The binder covers a face of a RidA family protein made mostly of β-strands, with short loops at its edges. Aliphatic and aromatic side chains lie there beside polar ones. The binder is a 63-residue minibinder with three helices.

Target sequence: MERKPILDAKTIGPYSPAQKVGNFLFVSGQIGLNPTTGVLENKDIETETKQTLVNLLAILNSAGYDSGDVISTTVYLKDIGDFAAMNAVYASFFQQGNYPTRATVQVAALPKDARVEISAIAYRQHKR

Starting binder: DEEISFEDFLRILREFARQNGLSNGEARRLLQQLLRAAESLDDVDEDDLEFLRNAYEQFAAAA

Predicted complex (target, then binder):
């Protein structure tokens, strides 16, 4: 099974899906792979989107960020017709009134034939 | 340890853009979105805003 490459601050490589630079965290696009089974959670778009966001949150938390720190996302959809179902799940992951800016783009194909991929940029100023 | 050069910031931003398959135009639009988002934050470092502005100019000049 192929896994999406993980990036670090200096290289593209496995196990580093995010790059922290100063107060910014750049999180590489995530798809709905179940980290335990290695299988894409593609029963339906809702389940696949949930797993994608769970994977994104896990990366944020490991770097010391949370969903409230996300200021920008890009959502890649294989089929724009999935937008409403994706969006319903997406909205539950972020605080109402403090949603990140978002771009949603339809694409021809995604890794492992995924229906959705989400990348994110987070910001948290570390106080003195 | 907490100070990052603009060159390091730009390098990582370019890596992110390449990793996500962004054209220069797409990266410029992302930076515009980031600037708007960062400018609306109550607690944003002005040096970080300057990094975003300078990065935006780098991608705009390439167009």
């Amino acid at each position: 099974m192929e896994r999406k490459p993980i990036l670090d601050a200096k290289t593209i490589g496995p196990y580093s899906p995010a790059q922290k630079v100063g107060n910014f965290l750049f999180v590489s696009g995530q798809i709905g792979l179940n980290p335990t089974t290695g299988v894409l959670e593609n029963k339906d778009i809702e389940t696949e989107t949930k797993q994608t966001l769970v994977n994104l949150l896990a990366i944020l938390n490991s770097a010391g960020y949370d969903s409230g720190d996300v200021i920008s996302t890009t959502v890649y959809l294989k089929d724009i017709g999935d937008f409403a179902a994706m969006n319903a799940v997406y909205a539950s992951f972020f605080q109402q009134g403090n949603y990140p800016t978002r771009a949603t783009v339809q694409v021809a194909a995604l890794p492992k034939d995924a229906r959705v991929e989400i990348s994110a940029i987070a910001y948290r100023q570390h106080k003195r | 340890d907490e100070e990052i050069s603009f060159e390091d910031f730009l390098r990582i931003l370019r890596e992110f853009a390449r990793q996500n398959g962004l054209s220069n135009g797409e990266a410029r639009r992302l930076l515009q979105q980031l600037l708007r988002a960062a400018e609306s934050l109550d607690d944003v470092d002005e040096d970080d805003l300057e990094f975003l502005r300078n990065a935006y100019e780098q991608f705009a000049a390439a167009a």

None of these binders was made or assayed, so all structures and outcomes are computed predictions. Each trial changes the parent sequence, meaning the best design so far, and is compared with it.

Problem: Is predicted binding diminished in the L52D variant?

Solution: Yes, greatly. Leu52, in the binder's third helix, rests against the target's Phe24. With aspartate there, the binder cannot be placed reliably on the target. A short, charged side chain is probably a poor cover for an aromatic ring.

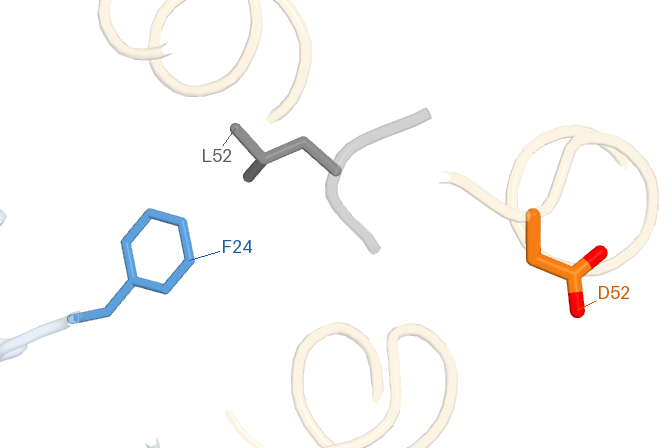
L52D near the target's Phe24, with the variant laid onto the earlier pose; close-ups show the old side chain gray, the new one orange and target residues blue. These views use one predicted model apiece and draw its polar contacts as dashes; the discussion ignores those that don't recur across predictions.

Problem: Rate D48I for its predicted effect on binding.

Solution: Very harmful, most likely. Asp48, also in the binder's third helix, hydrogen-bonds to the target's Asn23 and Tyr123 while lying against Phe24 and Tyr123. An isoleucine side chain cannot form hydrogen bonds, which may be why the variant has no dependable bound position.

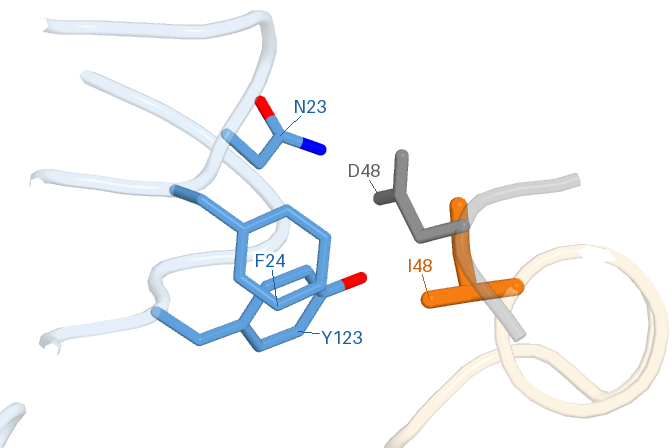
D48I with the target's Asn23, Phe24 and Tyr123.

Problem: How would predicted binding shift if the binder took on L30I+L41V?

Solution: It would likely weaken. In the binder's second helix, Leu30 meets the target's Ile121, whereas Ile30 only grazes Ser72, Thr74 and Ala103. In the following loop, Leu41 spans the target's Ile71 and Tyr123, but Val41 reaches only Tyr123. Both replacements branch close to the backbone and seem to lack leucine's reach, though either could be responsible.

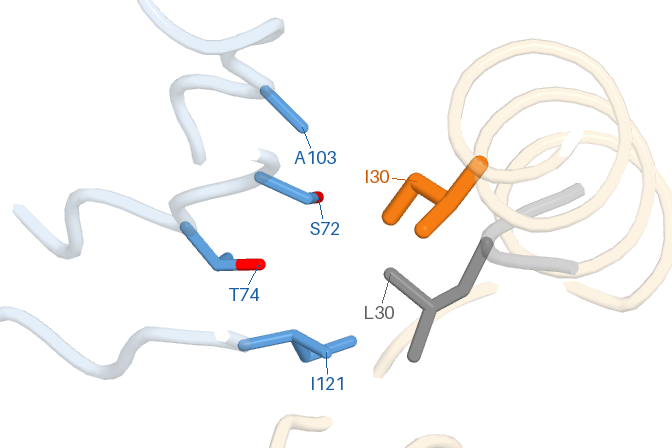
L30I with the target's Ser72, Thr74, Ala103 and Ile121.

Problem: Do the predictions argue for avoiding L13M+A37M?

Solution: Yes, modelled binding drops. Met13, in the binder's first helix, keeps leucine's contact with the target's Phe26. Met37, in the second, keeps alanine's contact with the target's Ile71 and extends to Thr101, while the binder's Leu41 loses Ile71. The larger side chain may crowd its neighbour out, but the two changes cannot be judged separately.

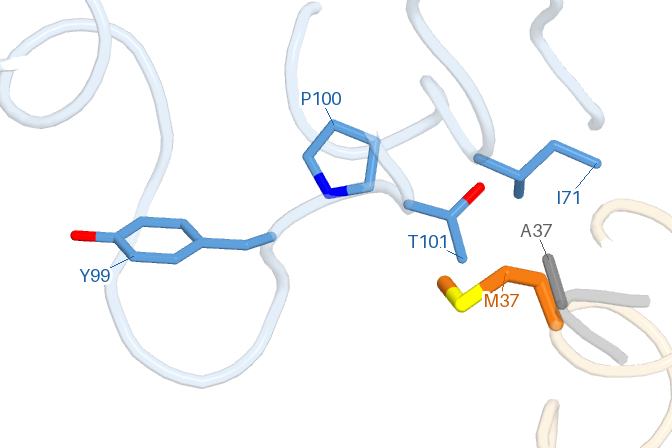
A37M with the target's Ile71, Tyr99, Pro100 and Thr101.

Problem: Tell me whether D43R+D45N leaves predicted binding better or worse than in the parent sequence.

Solution: Worse. Both positions lie in the loop before the binder's third helix. Arg43 trades aspartate's hydrogen bond to the target's Gln125 for bonds to the backbone of Gly68, Asp69 and Tyr123. Asn45, like Asp45, bonds to the target's Tyr123 and Gln125. The binder's Leu41 loses the target's Tyr123 and its Phe9 loses Phe24, so the new bonds may come at the expense of nonpolar packing, despite some gains elsewhere.

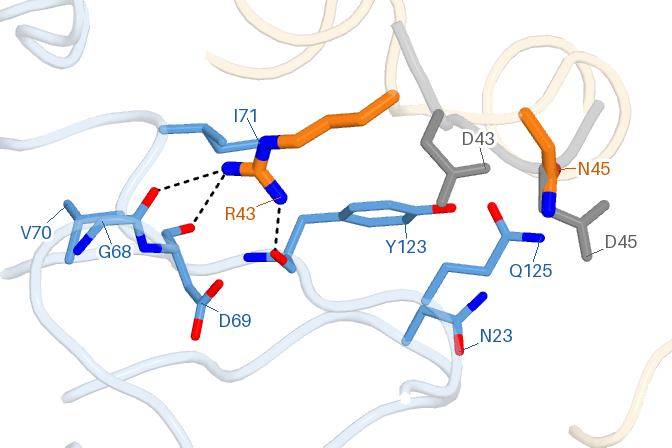
D43R+D45N with target residues including Gly68, Asp69, Tyr123 and Gln125.

Problem: Is predicted binding lost with F16D?

Solution: In part, yes; it declines. Phe16, in the binder's first helix, covers the target's Phe26 and Ile121, while Asp16 holds on to nothing consistently. The binder shifts: its Asn20 and Leu22 settle against the target's Tyr76, and its Ile12 leaves the target's Gln19 and Val21. Removing the ring probably deprives this helix of a hydrophobic anchor.

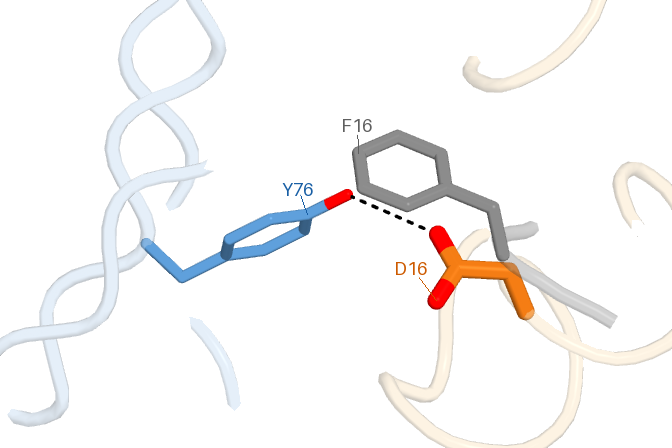
F16D with the target's Tyr76, the old binder laid onto the new pose.

Problem: Is predicted binding diminished in the L34H+A37M variant?

Solution: Yes, sharply. In the binder's second helix, Leu34 bridges the target's Ile71 and Ile121, and Ala37 touches Ile71. The variant yields no trustworthy complex. A polar histidine facing two isoleucines is a plausible cause, particularly as A37M gave a milder setback when paired with L13M, but neither change is tested alone.

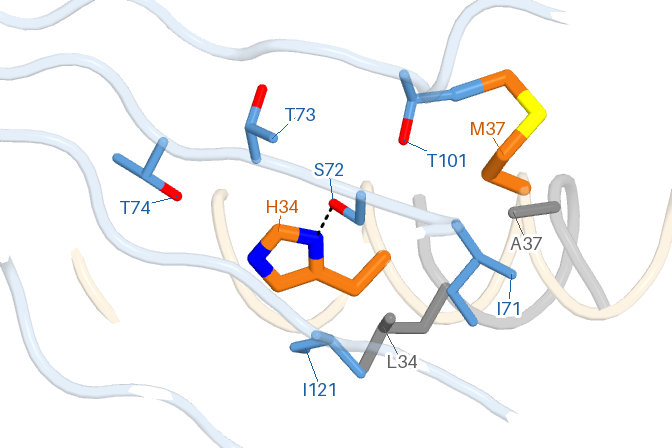
L34H+A37M with target residues including Ile71, Thr101 and Ile121.

Problem: Rate N20Y+D45V for its predicted effect on binding.

Solution: Strongly harmful, most likely. Asn20, in the binder's first helix, only skims the target. Tyr20 lies against the target's Gly29, Tyr76 and Ser119, and hydrogen-bonds to Glu117 and the Gly29 backbone. In the binder's loop, Val45 keeps the backbone bond to the target's Tyr123 but merely leans on Gln125, to which Asp45 was bonded. These contacts do not explain so large a setback.

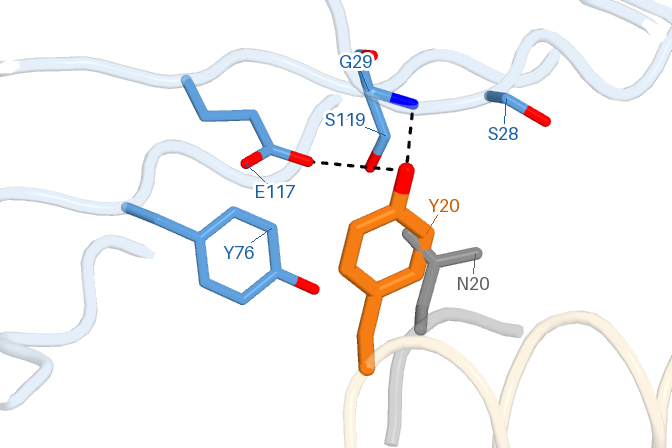
N20Y with the target's Ser28, Gly29, Tyr76, Glu117 and Ser119.

Problem: How would predicted binding shift if the binder took on L52N?

Solution: It would likely weaken a great deal. Asparagine replaces the leucine that covers the target's Phe24, and again no reliable bound arrangement emerges. Since asparagine is uncharged, the trouble with aspartate here probably goes beyond charge to the loss of a nonpolar surface.

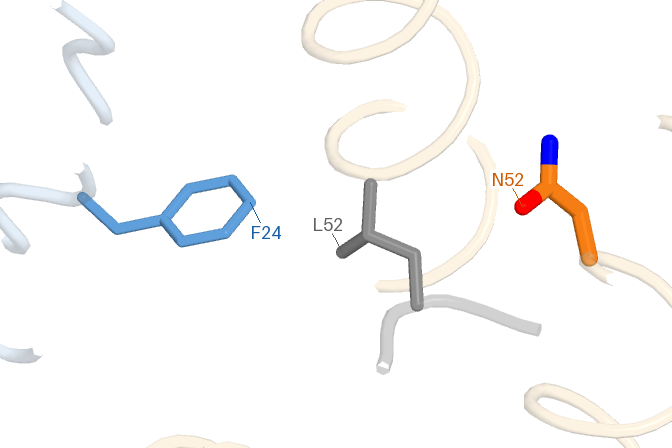
L52N near the target's Phe24, with the variant laid onto the earlier pose.

Problem: Do the predictions argue for avoiding D48V?

Solution: Yes, modelled binding drops steeply. Valine is closer to aspartate in size than isoleucine is, yet the binder's placement is again uncertain. Neither nonpolar replacement can hydrogen-bond to the target's Asn23 and Tyr123, which suggests that those bonds help to locate the binder.

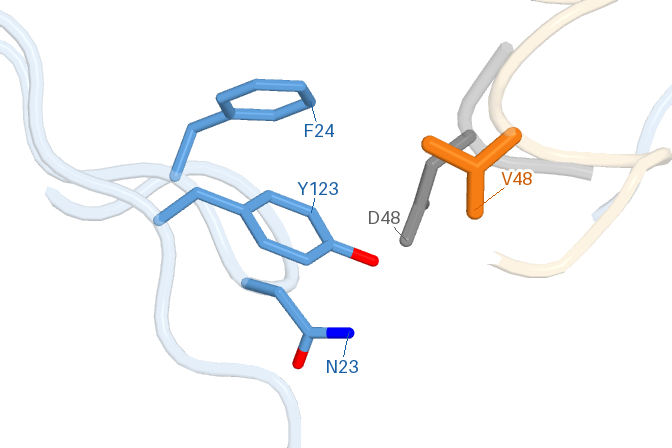
D48V with the target's Asn23, Phe24 and Tyr123.

Problem: Tell me whether Q33R leaves predicted binding better or worse than in the parent sequence.

Solution: Better. Gln33, in the binder's second helix, brushes the target's Ser72, Thr101, Arg102 and Ala103. Arg33 also comes near Thr73 and Thr74. A long hydrogen-bond donor could suit this hydroxyl-rich patch, although such light contacts do not fully explain the gain. Q33R joins the parent sequence.

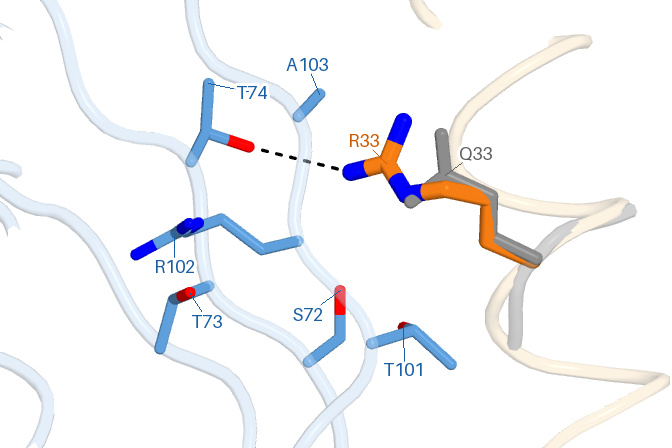
Q33R with the target's Ser72, Thr73, Thr74, Thr101, Arg102 and Ala103.

Problem: Is predicted binding lost with L22S?

Solution: Yes, it declines severely. Leu22, in the loop after the binder's first helix, just grazes the target's Tyr76, and Ser22 has no lasting partner. The binder moves, its Ile4 leaving the target's Gly22 and its Asp48 leaving Phe24. So faint a contact hardly accounts for this; the leucine may instead support the binder's own shape.

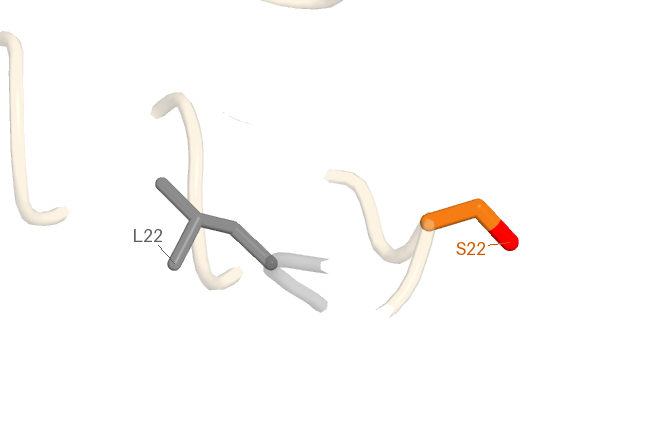
L22S, with the old binder laid onto the new pose and no target residue close enough to be drawn.

Problem: Is predicted binding diminished when D48V is made in the parent sequence that now carries Arg33?

Solution: Yes, greatly. This time the binder takes up a shifted position, with Val48 against the target's Phe24 and Tyr123. The hydrogen bonds from position 48 to Asn23 and Tyr123 are gone, as is the one from the binder's Asp45 to the target's Gln125. Nonpolar contact alone appears insufficient here.

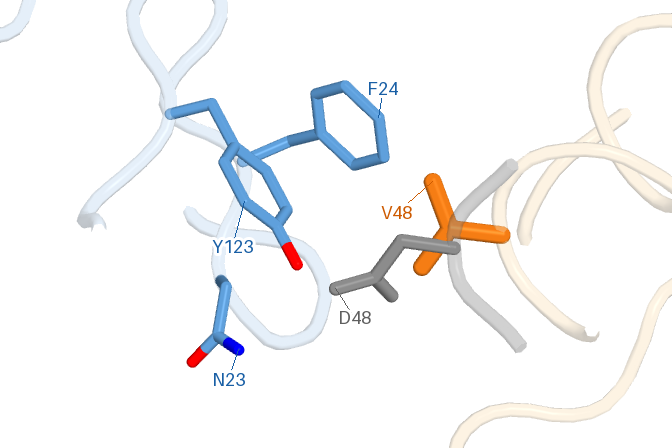
D48V with the target's Asn23, Phe24 and Tyr123.

Problem: Rate I4Y+L52V for its predicted effect on binding.

Solution: Neutral, most likely. Tyr4, in the binder's opening loop, lies against the target's Val21 and Gly22 as isoleucine did, and Val52 still meets Phe24. This fits a need for a nonpolar residue at 52, not necessarily leucine, though the two changes could offset each other. Neither is kept.

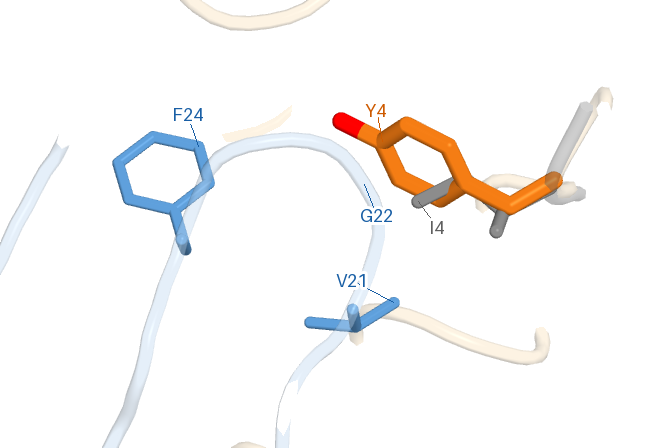
I4Y with the target's Val21, Gly22 and Phe24.

Problem: How would predicted binding shift if the binder took on I12V+D43N?

Solution: It would probably strengthen. Val12, in the binder's first helix, meets the target's Gln19, Val21 and Phe26 just as isoleucine did, with less bulk. In the loop, Asn43 loses aspartate's backbone hydrogen bond to the target's Gln125 and only brushes that residue and Tyr123. The contacts do not explain the gain, and neither change can take sole credit. Both enter the parent sequence.

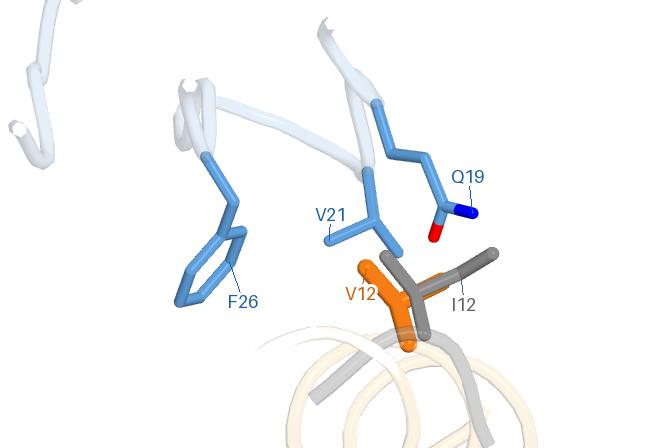
I12V with the target's Gln19, Val21 and Phe26.

Problem: Do the predictions argue for avoiding A38L?

Solution: Not necessarily; modelled binding is about equal. Ala38, in the binder's second helix, has no consistent target partner, whereas Leu38 reaches the target's Phe24 and Tyr123. Meanwhile the binder's Leu41 loses the target's Ile71, so gain and loss may cancel. The parent sequence keeps alanine.

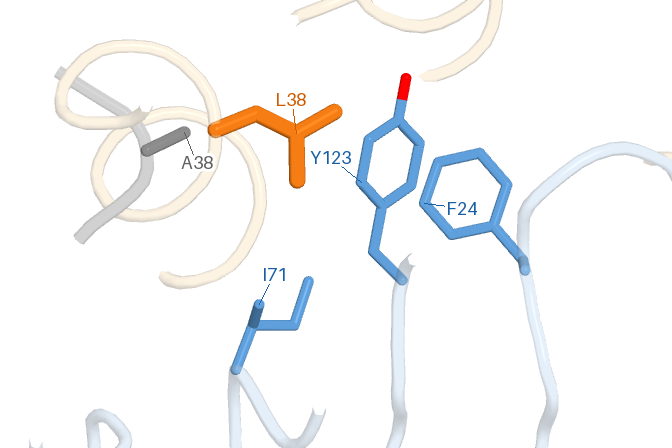
A38L with the target's Phe24, Ile71 and Tyr123.

Problem: Tell me whether L34I+D45S leaves predicted binding better or worse than in the parent sequence.

Solution: Worse. The binder's Ile34 still bridges the target's Ile71 and Ile121, and its Ser45 retains the backbone bond to Tyr123. However, the binder's Leu41 loses both Ile71 and Tyr123. Either change might have disturbed the loop that holds this leucine.

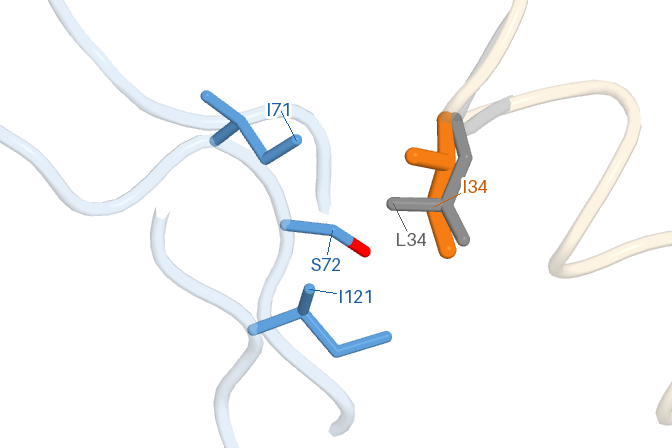
L34I with the target's Ile71, Ser72 and Ile121.

Problem: Is predicted binding lost with V12L?

Solution: In part, yes; it declines. The binder's Val12 meets the target's Gln19, Val21 and Phe26, but Leu12 retains only Val21. The binder shifts, its Ile4 leaving the target's Val21 and its Phe9 leaving Phe26. Valine and isoleucine both branch next to the backbone, and that shape may fit here better than leucine's.

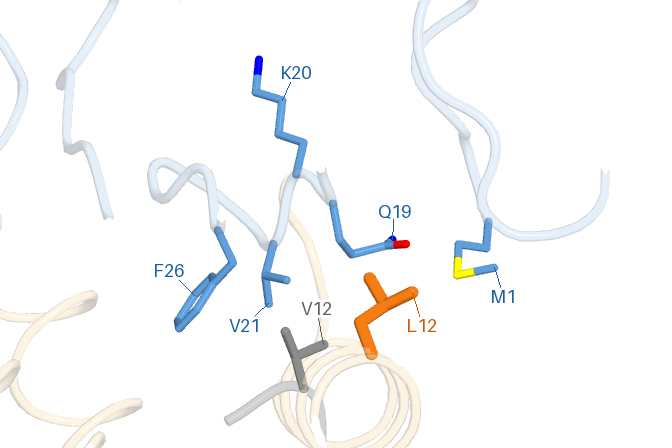
V12L with target residues including Gln19, Val21 and Phe26.

The best design overall carries I12V+Q33R+D43N and is predicted to bind better than the starting binder. Its interface is modelled with confidence, and in that model the binder's Arg33 hydrogen-bonds to the target's Thr74.

Final binder: DEEISFEDFLRVLREFARQNGLSNGEARRLLQRLLRAAESLDNVDEDDLEFLRNAYEQFAAAA

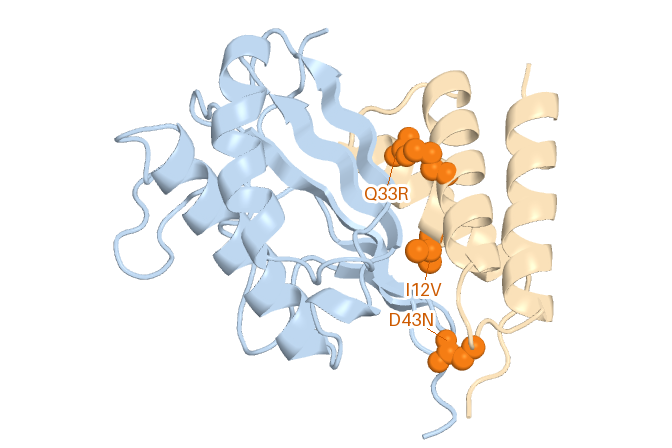
The whole final complex, with the target pale blue, the binder pale orange and the side chains that differ from the start as orange spheres.

The predictions favor a binder that covers the target's hydrophobic strand residues with well-fitted nonpolar side chains. On the binder, that means Phe16 over the target's Phe26 and Ile121, supported by Phe9 and Leu13; leucines at 30, 34 and 41 across Ile121, Ile71 and Tyr123; a nonpolar residue at 52 against Phe24; and valine or isoleucine at 12 beside Val21.

Among the binder's polar positions, the predictions favor Asp48 for its hydrogen bonds to the target's Asn23 and Tyr123, and Arg33 near Thr74. Asn43 is supported only together with Val12. Asp45 is worth keeping, although the setbacks on replacing it all involve a second change.

They disfavor aspartate at binder positions 16 and 52, asparagine at 52, valine or isoleucine at 48, leucine at 12, and serine at 22, even though that position hardly meets the target. Adding bulk for extra contacts calls for caution too, since variants with larger side chains at 20, 37 or 38 bring no predicted gain.